# Fitting a nanobody to a PepSY domain-containing protein

Our target is a PepSY domain-containing protein, or possibly one domain of it: MKKRYLLIIPVTIALLYISKDRMSMKHPKKVLDQTKQAYKDVTGSAINYTPEKIHKFGSITHVYRGMINTKTSTYEFIADCYSGELIDVFEIQPL

Our binder is a nanobody, which starts as: EVQLVESGGGLVQPGGSLTLSCAASGFTSIPIFMAWYRQAPGKKRELVAGIFSGGTPLYMDSVKGRFTISRDNAKNSVYLQMNSLRAEDTAVYYCAAMTYSSGERYYYWGQGTLVTVSS

Here is the predicted structure of the unmutated complex.
């Protein structure tokens, strides 16, 4: 008996296709640039290129953590790696 | 009691170099993030550079390529190598550390060290 065909399972191809879409993270620089647009008078910004896993709303999501400096305040932000949407923002108040 | 103590500030000519050091004590665990902030006269305190406990650095755009942050977790120390210094880098530099305790963020600040860039 001759097995001539490569074992390509349509379900496996579909799972890889779905996983590819779910694993397409935005580049950290794009997320930072998008986030900066929400602030006035930005004097500096930085984003950690290494994603973090967090538990939020009973699920795991991948996030970028970054900083935005303005003339008035410094903000720490957490943004979703896939959508670039802000999940959390914290204003750092110097003592 | 948590303490952050900065050192290494001074007077330097434009184009010169300085290394700032910050020794941290009184933490029960390694701070998740340590950073250098600076405050020039009449301005608000701004982030310059930071480093996560895993060693990933963050820099403000104005200092990228000139400043290097590093961290020694065994000594709870953070360092800022400042090269190609400019007059606009003149400021009091503050060490900062962030921890989590009971689900809350806590920020700690040092007293500052003066850096003056002038001919």
């Amino acid at each position: 008996m001759k097995k001539r065909y490569l074992l390509i399972i349509p379900v496996t191809i579909a799972l890889l296709y779905i996983s590819k879409d779910r694993m397409s993270m935005k580049h950290p620089k794009k997320v930072l640039d998008q986030t900066k647009q929400a602030y006035k008078d930005v004097t500096g910004s930085a984003i950690n290129y290494t994603p973090e896993k967090i538990h939020k709303f009973g699920s795991i999501t991948h996030v970028y953590r970054g900083m935005i400096n303005t003339k008035t305040s410094t903000y720490e932000f957490i943004a979703d790696c896939y959508s670039g949407e802000l999940i959390d923002v914290f204003e750092i108040q110097p003592l | 009691e948590v303490q952050l103590v900065e050192s290494g500030g001074g007077l330097v000519q434009p184009g010169g170099s300085l290394t700032l050091s910050c020794a941290a004590s009184g933490f029960t665990s390694i701070p998740i993030f340590m950073a250098w902030y600076r405050q020039a006269p009449g301005k608000k305190r701004e982030l310059v550079a930071g480093i996560f406990s895993g060693g990933t650095p963050l820099y403000m755009d104005s200092v990228k390529g000139r400043f290097t942050i590093s961290r020694d977790n065994a000594k709870n120390s953070v360092y800022l190598q400042m090269n190609s210094l400019r007059a606009e880098d003149t400021a009091v530099y503050y060490c900062a550390a962030m921890t989590y305790s009971s689900g809350e963020r806590y920020y700690y600040w040092g007293q500052g060290t003066l850096v003056t860039v002038s001919s």

The site consists mostly of strands. The nanobody's CDR2 loop lies along target Ala46 to Asn48, CDR1 meets Met67, CDR3 reaches Arg65, Glu76, Phe90 and Ile92, and the framework covers Pro94 and Leu95. Numbering is sequential along each chain and follows no antibody scheme.

Nobody has measured binding here: every structure and effect comes from a computational prediction. Each candidate mutates the incumbent, the best nanobody so far, and is compared with it.

## 1. p.Thr56His/p.Leu58Trp

We begin in CDR2, where Thr56 rests on target Asn48, and Leu58 on Ala46, Ile47 and Asn48. Predicted affinity decreases, so we keep the starting design. The candidate cannot be placed reliably on the target. The rings may crowd the strand, but we cannot separate their effects.

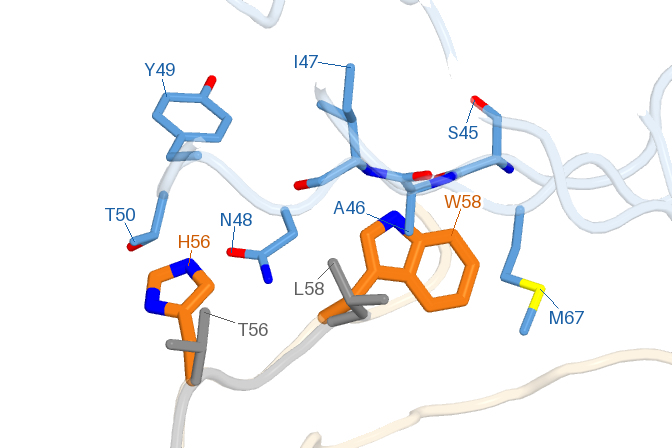
Mutations p.Thr56His/p.Leu58Trp on the incumbent's pose, with old side chains gray, new ones orange, and target residues, including Ala46 to Tyr49, blue. Throughout, dashed lines are the polar contacts of just the one model drawn; the text follows the consensus of the predictions, so the two can differ.

## 2. p.Pro57Thr

Pro57, also in CDR2, has no consistent contact with the target. Predicted affinity increases greatly, and this candidate becomes the incumbent. Thr57 only grazes target Ser45 and Ala46, but the backbone of binder Gly54 gains a hydrogen bond to target Asn48, and framework Tyr37 and Arg45 gain contacts with target Pro94 and Leu95, respectively. Removing proline's constraint probably lets the loop settle.

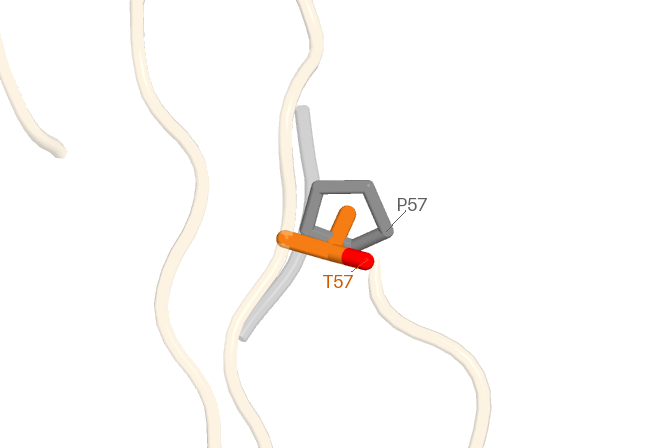
Mutation p.Pro57Thr, with the old binder overlaid on the new pose and no target residue near enough to draw.

## 3. p.Tyr100Val

In CDR3, Tyr100 leans against target Arg65. The candidate is predicted to bind more tightly, and we carry valine forward. Val100 makes only light contact with target Glu52 and Arg65, so added packing does not explain the gain. Perhaps the smaller side chain is easier to accommodate.

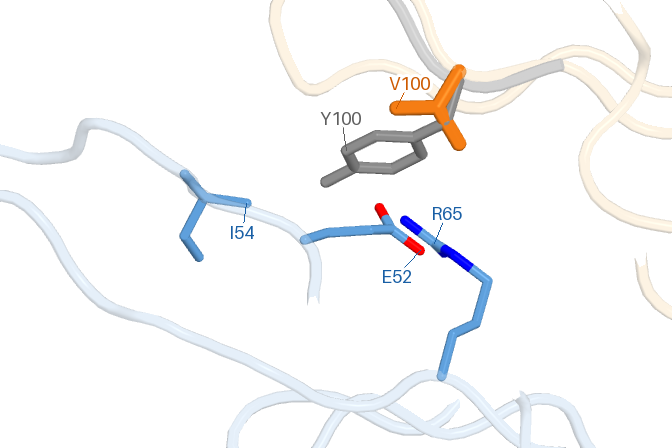
Mutation p.Tyr100Val beside target Glu52, Ile54 and Arg65.

## 4. p.Tyr107Phe

Tyr107 in CDR3 hydrogen-bonds to target Glu76 and lies against Ile92. What happens without its hydroxyl? The modelled interface deteriorates sharply. Phe107 keeps the Ile92 contact but cannot bond to Glu76, and binder Lys64 loses its hydrogen bond to the backbone of target Thr43. The hydroxyl may help hold the nanobody in position.

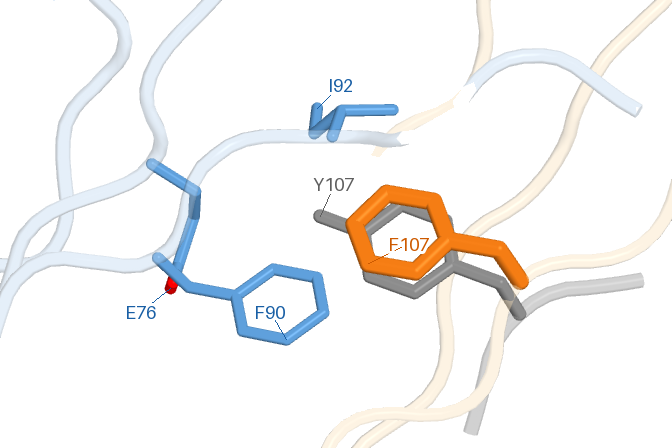
Mutation p.Tyr107Phe with target Glu76, Phe90 and Ile92.

## 5. p.Thr56Asn

In the incumbent, Thr56 hydrogen-bonds to the backbone of target Ile47 and touches Tyr49. With asparagine, we have a poorer predicted binder. The Tyr49 contact survives, but the bond to Ile47 goes, as does the one from binder Gly54 to target Asn48. An amide apparently lacks the geometry of a short hydroxyl side chain here.

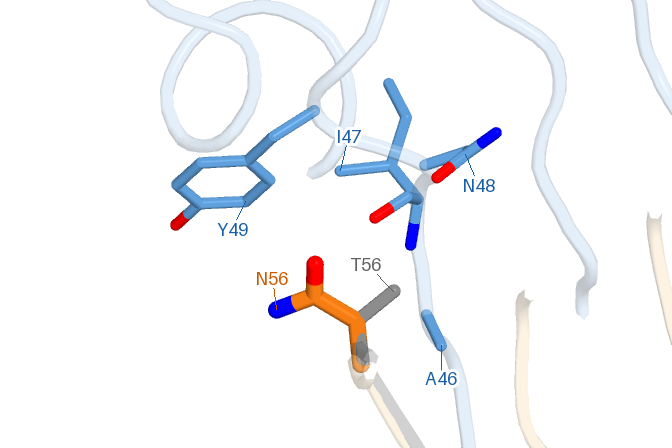
Mutation p.Thr56Asn along target Ala46 to Tyr49.

## 6. p.Ile32Asn

Now to CDR1, where Ile32 sits against target Glu52 and Arg65. This candidate is expected to be a much weaker binder. Asn32 just brushes Glu52, and binder Lys64 loses its bond to target Thr43. Charged side chains have hydrocarbon stems, which isoleucine probably covers better.

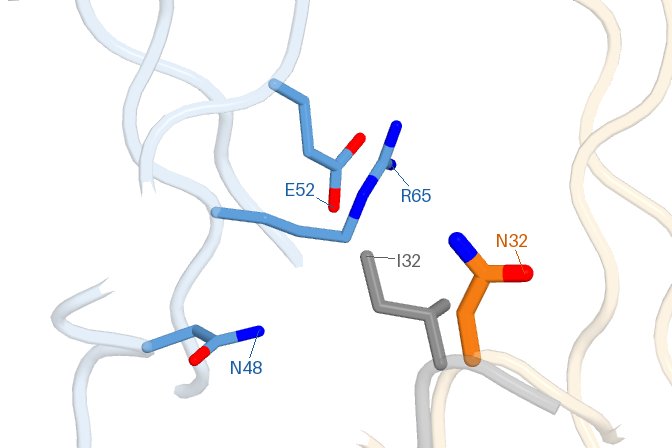
Mutation p.Ile32Asn near target Asn48, Glu52 and Arg65.

## 7. p.Ser53Thr/p.Leu58Val

In CDR2, Ser53 scarcely reaches target Asn48, while Leu58 now covers Ser45, Ala46 and Met67. Predicted affinity decreases steeply. Thr53 remains marginal, and Val58 contacts target Gly44, Ser45 and Ala46 but misses Met67. Losing that hydrophobic contact is a plausible cause, although neither mutation is tested alone.

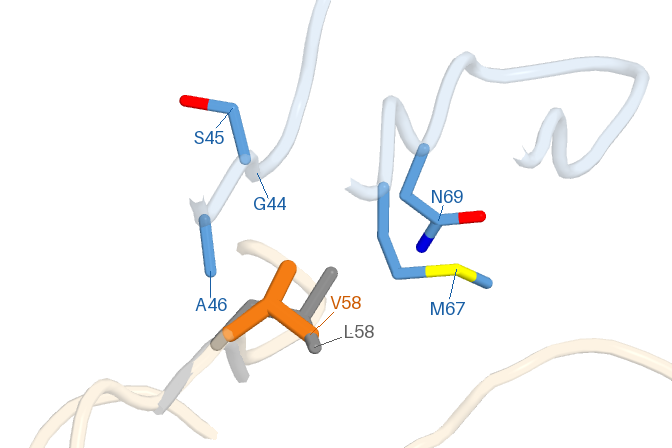
Mutation p.Leu58Val among target Gly44, Ser45, Ala46, Met67 and Asn69.

## 8. p.Ser53Asn/p.Thr56Ser

Ser53 skims target Asn48, and Thr56 holds the Ile47 backbone while touching Tyr49. Predicted affinity is essentially unchanged, so the incumbent stays. Asn53 hydrogen-bonds to Asn48, and Ser56 keeps the backbone bond but leaves Tyr49. Binder Ile32 also loses its packing against target Glu52 and Arg65. Gains and losses may cancel.

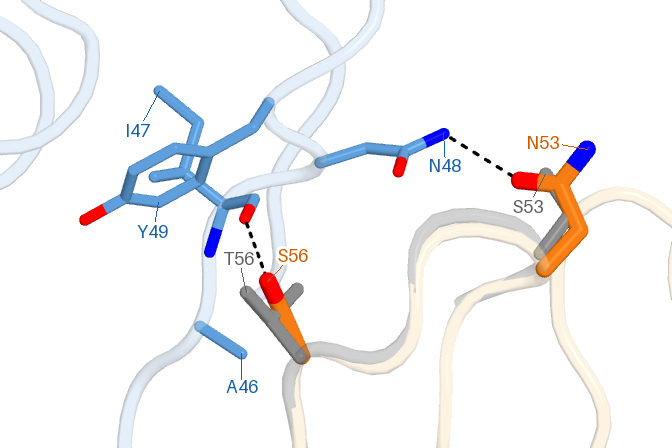
Mutations p.Ser53Asn/p.Thr56Ser beside target Ala46 to Tyr49.

## 9. p.Ile32Tyr

Here an aromatic ring replaces Ile32, the neighbour of target Glu52 and Arg65. The candidate is predicted to bind far more weakly. Tyr32 touches and hydrogen-bonds to Arg65, but the pose shifts. Despite new contacts elsewhere, binder Phe52 comes away from target Ala46, Ile47 and Asn48. The ring seems to gain its bond at the expense of CDR2.

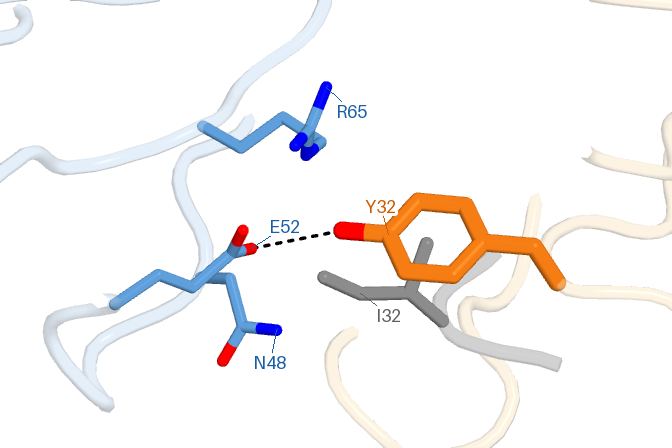
Mutation p.Ile32Tyr with target Asn48, Glu52 and Arg65.

## 10. p.Tyr107Lys

Tyr107, bonded to target Glu76 and resting on Ile92, gives way to a positive charge. The result is a far poorer predicted binder, with no dependable pose. Lysine could in principle pair with glutamate, but its flexible chain probably cannot replace a rigid ring tipped with a hydroxyl.

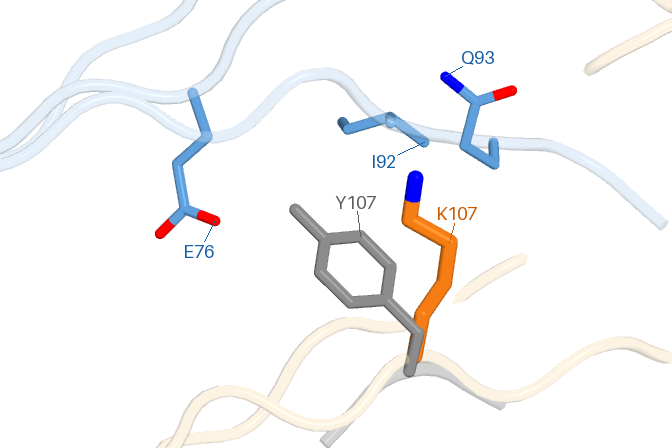
Mutation p.Tyr107Lys on the incumbent's pose, near target Glu76, Ile92 and Gln93.

## 11. p.Thr56Tyr/p.Arg105Gly

Thr56 engages target Ile47 and Tyr49. Arg105, in CDR3, forms a salt bridge with target Glu76 and lies on Phe90, close to the like charge of Arg65. The modelled interface deteriorates severely, and the binding geometry becomes uncertain. Crowding at position 56, loss of the salt bridge or a floppier CDR3 could each contribute.

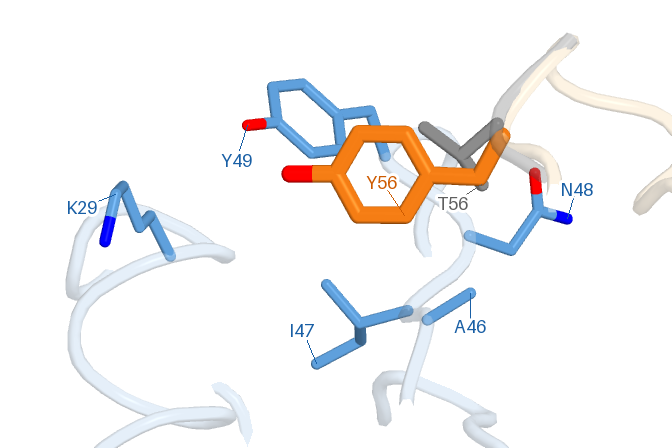
Mutation p.Thr56Tyr on the incumbent's pose, with target Lys29 and Ala46 to Tyr49.

## 12. p.Ile32Arg

Ile32 touches both an acid and a base, target Glu52 and Arg65. With arginine there, predicted affinity decreases greatly. Arg32 forms a salt bridge with Glu52 but also approaches Arg65, and among other rearrangements binder Phe52 loses target Ala46 and Met67. Repulsion and bulk likely outweigh the new ion pair.

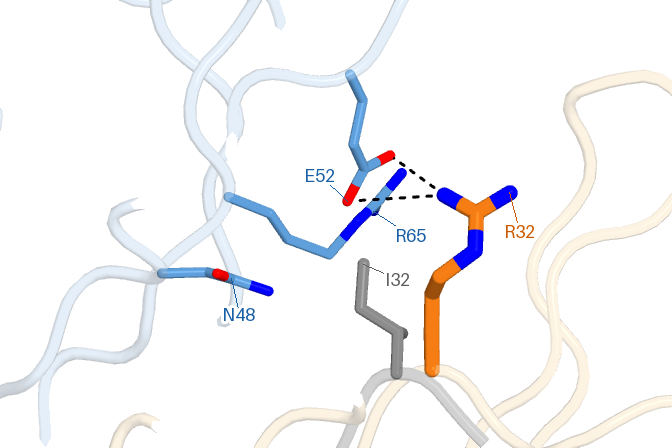
Mutation p.Ile32Arg beside target Asn48, Glu52 and Arg65.

## 13. p.Phe52Ser

Phe52 in CDR2 spans two target strands, touching Ala46 to Asn48 and Arg65 to Met67. The serine candidate is expected to be a far weaker binder. No trustworthy pose emerges, presumably because so small a side chain leaves this broad patch uncovered.

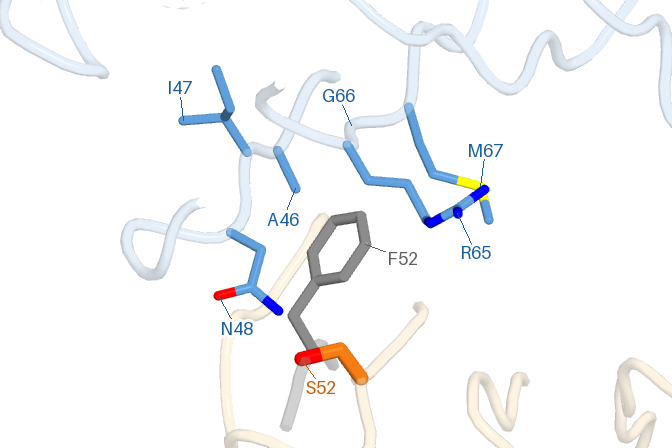
Mutation p.Phe52Ser on the incumbent's pose, over target Ala46 to Asn48 and Arg65 to Met67.

## 14. p.Phe52Tyr

This time Phe52 keeps the ring that covers those strands and acquires a hydroxyl. The candidate is predicted to bind much more weakly. Its placement is too uncertain for us to read contacts, but the patch may offer the hydroxyl neither room nor a partner.

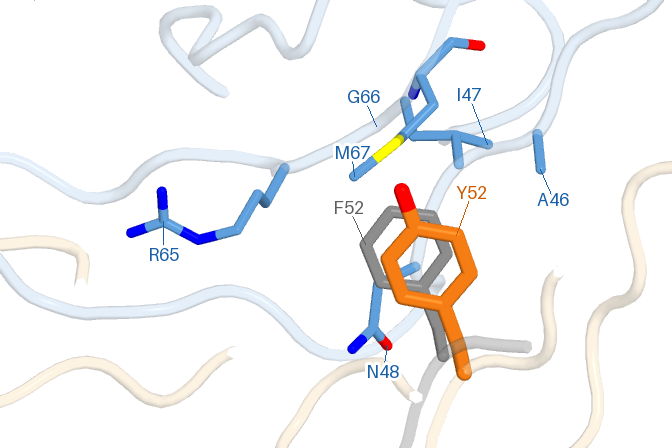
Mutation p.Phe52Tyr on the incumbent's pose, with target Ala46 to Asn48 and Arg65 to Met67.

## 15. p.Ser53Asp

Ser53, in glancing contact with target Asn48, becomes an acid. Predicted affinity stays about level, and we retain the incumbent. Asp53 does hydrogen-bond to Asn48, but that may only repay the cost of drawing a carboxylate away from water.

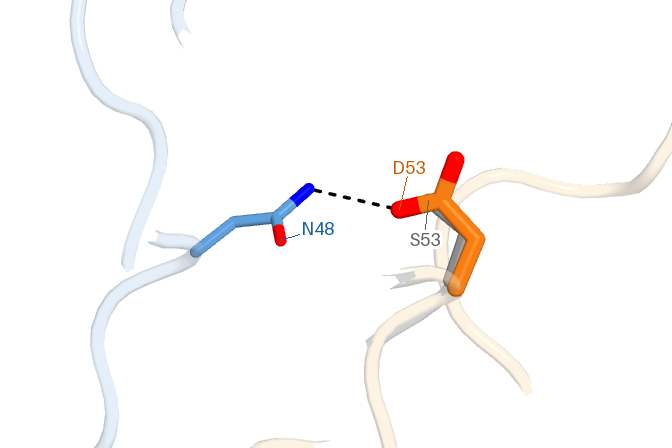
Mutation p.Ser53Asp next to target Asn48.

## 16. p.Ser53Asn/p.Met98Leu

Ser53 lies at the fringe of target Asn48, and Met98 in CDR3 rests against target Glu76. The modelled interface improves, and both mutations enter the incumbent. Asn53 hydrogen-bonds to Asn48, while Leu98 keeps the Glu76 contact. The less flexible leucine may fit better, and the bond may help, though it came with no net gain in candidates 8 and 15. We cannot credit either mutation alone.

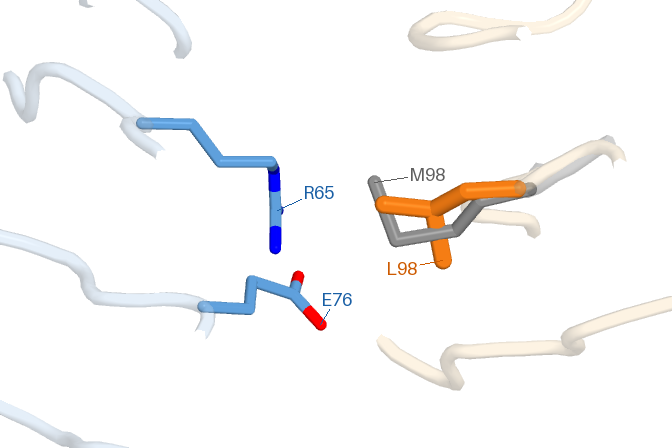
Mutation p.Met98Leu near target Arg65 and Glu76.

## 17. p.Arg105Leu

Arg105 still pairs with target Glu76 and touches Phe90, with Arg65 nearby. Leucine offers hydrophobic surface without the charge. Predicted affinity decreases sharply, leaving no reliable pose. The salt bridge is probably worth more than any relief from repulsion.

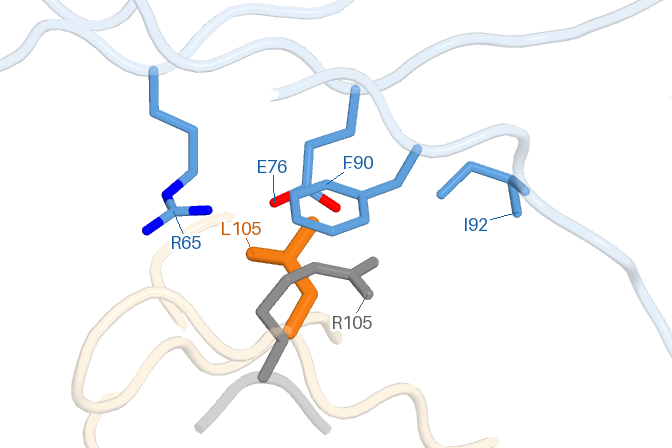
Mutation p.Arg105Leu on the incumbent's pose, among target Arg65, Glu76, Phe90 and Ile92.

## What the predictions favor

The best design is candidate 16, carrying p.Ser53Asn/p.Pro57Thr/p.Met98Leu/p.Tyr100Val. It is predicted to bind far more tightly than the start, and its sequence is: EVQLVESGGGLVQPGGSLTLSCAASGFTSIPIFMAWYRQAPGKKRELVAGIFNGGTTLYMDSVKGRFTISRDNAKNSVYLQMNSLRAEDTAVYYCAALTVSSGERYYYWGQGTLVTVSS

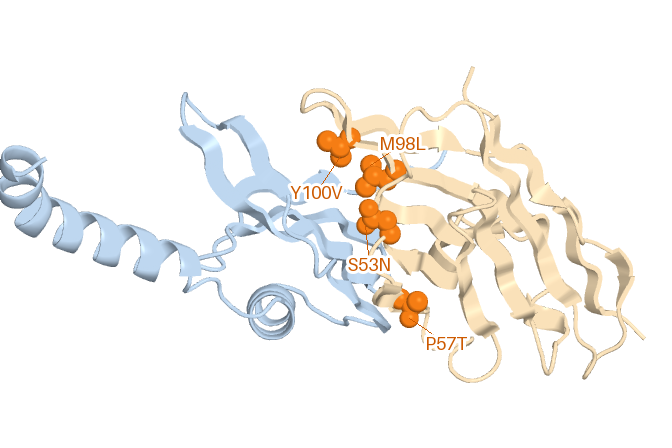
The whole final complex, with the target pale blue, the binder pale orange and side chains that differ from the start as orange spheres.

So what does this target want? In CDR2, the predictions favor phenylalanine at 52 across the two strands, a small hydroxyl side chain at 56 for the backbone of target Ile47, and threonine over proline at 57. Leucine at 58, reaching target Met67, also looks useful, as does the combination of binder Asn53 and Leu98, though that evidence comes from paired mutations.

In CDR1, they favor isoleucine at 32 against target Glu52 and Arg65. In CDR3, they favor valine over tyrosine at 100, arginine at 105 for target Glu76 and Phe90, and tyrosine at 107 over target Ile92, although its bond to Glu76 is absent from the final model. Framework Arg45 and Trp109 cover target Pro94, but no candidate tests them.

The predictions argue against shrinking binder Phe52 or giving it a hydroxyl, against removing the charge at 105, and against phenylalanine or lysine at 107. They also discourage polar, aromatic or charged replacements at 32, where even a new hydrogen bond or salt bridge does not appear to make up for disturbed packing.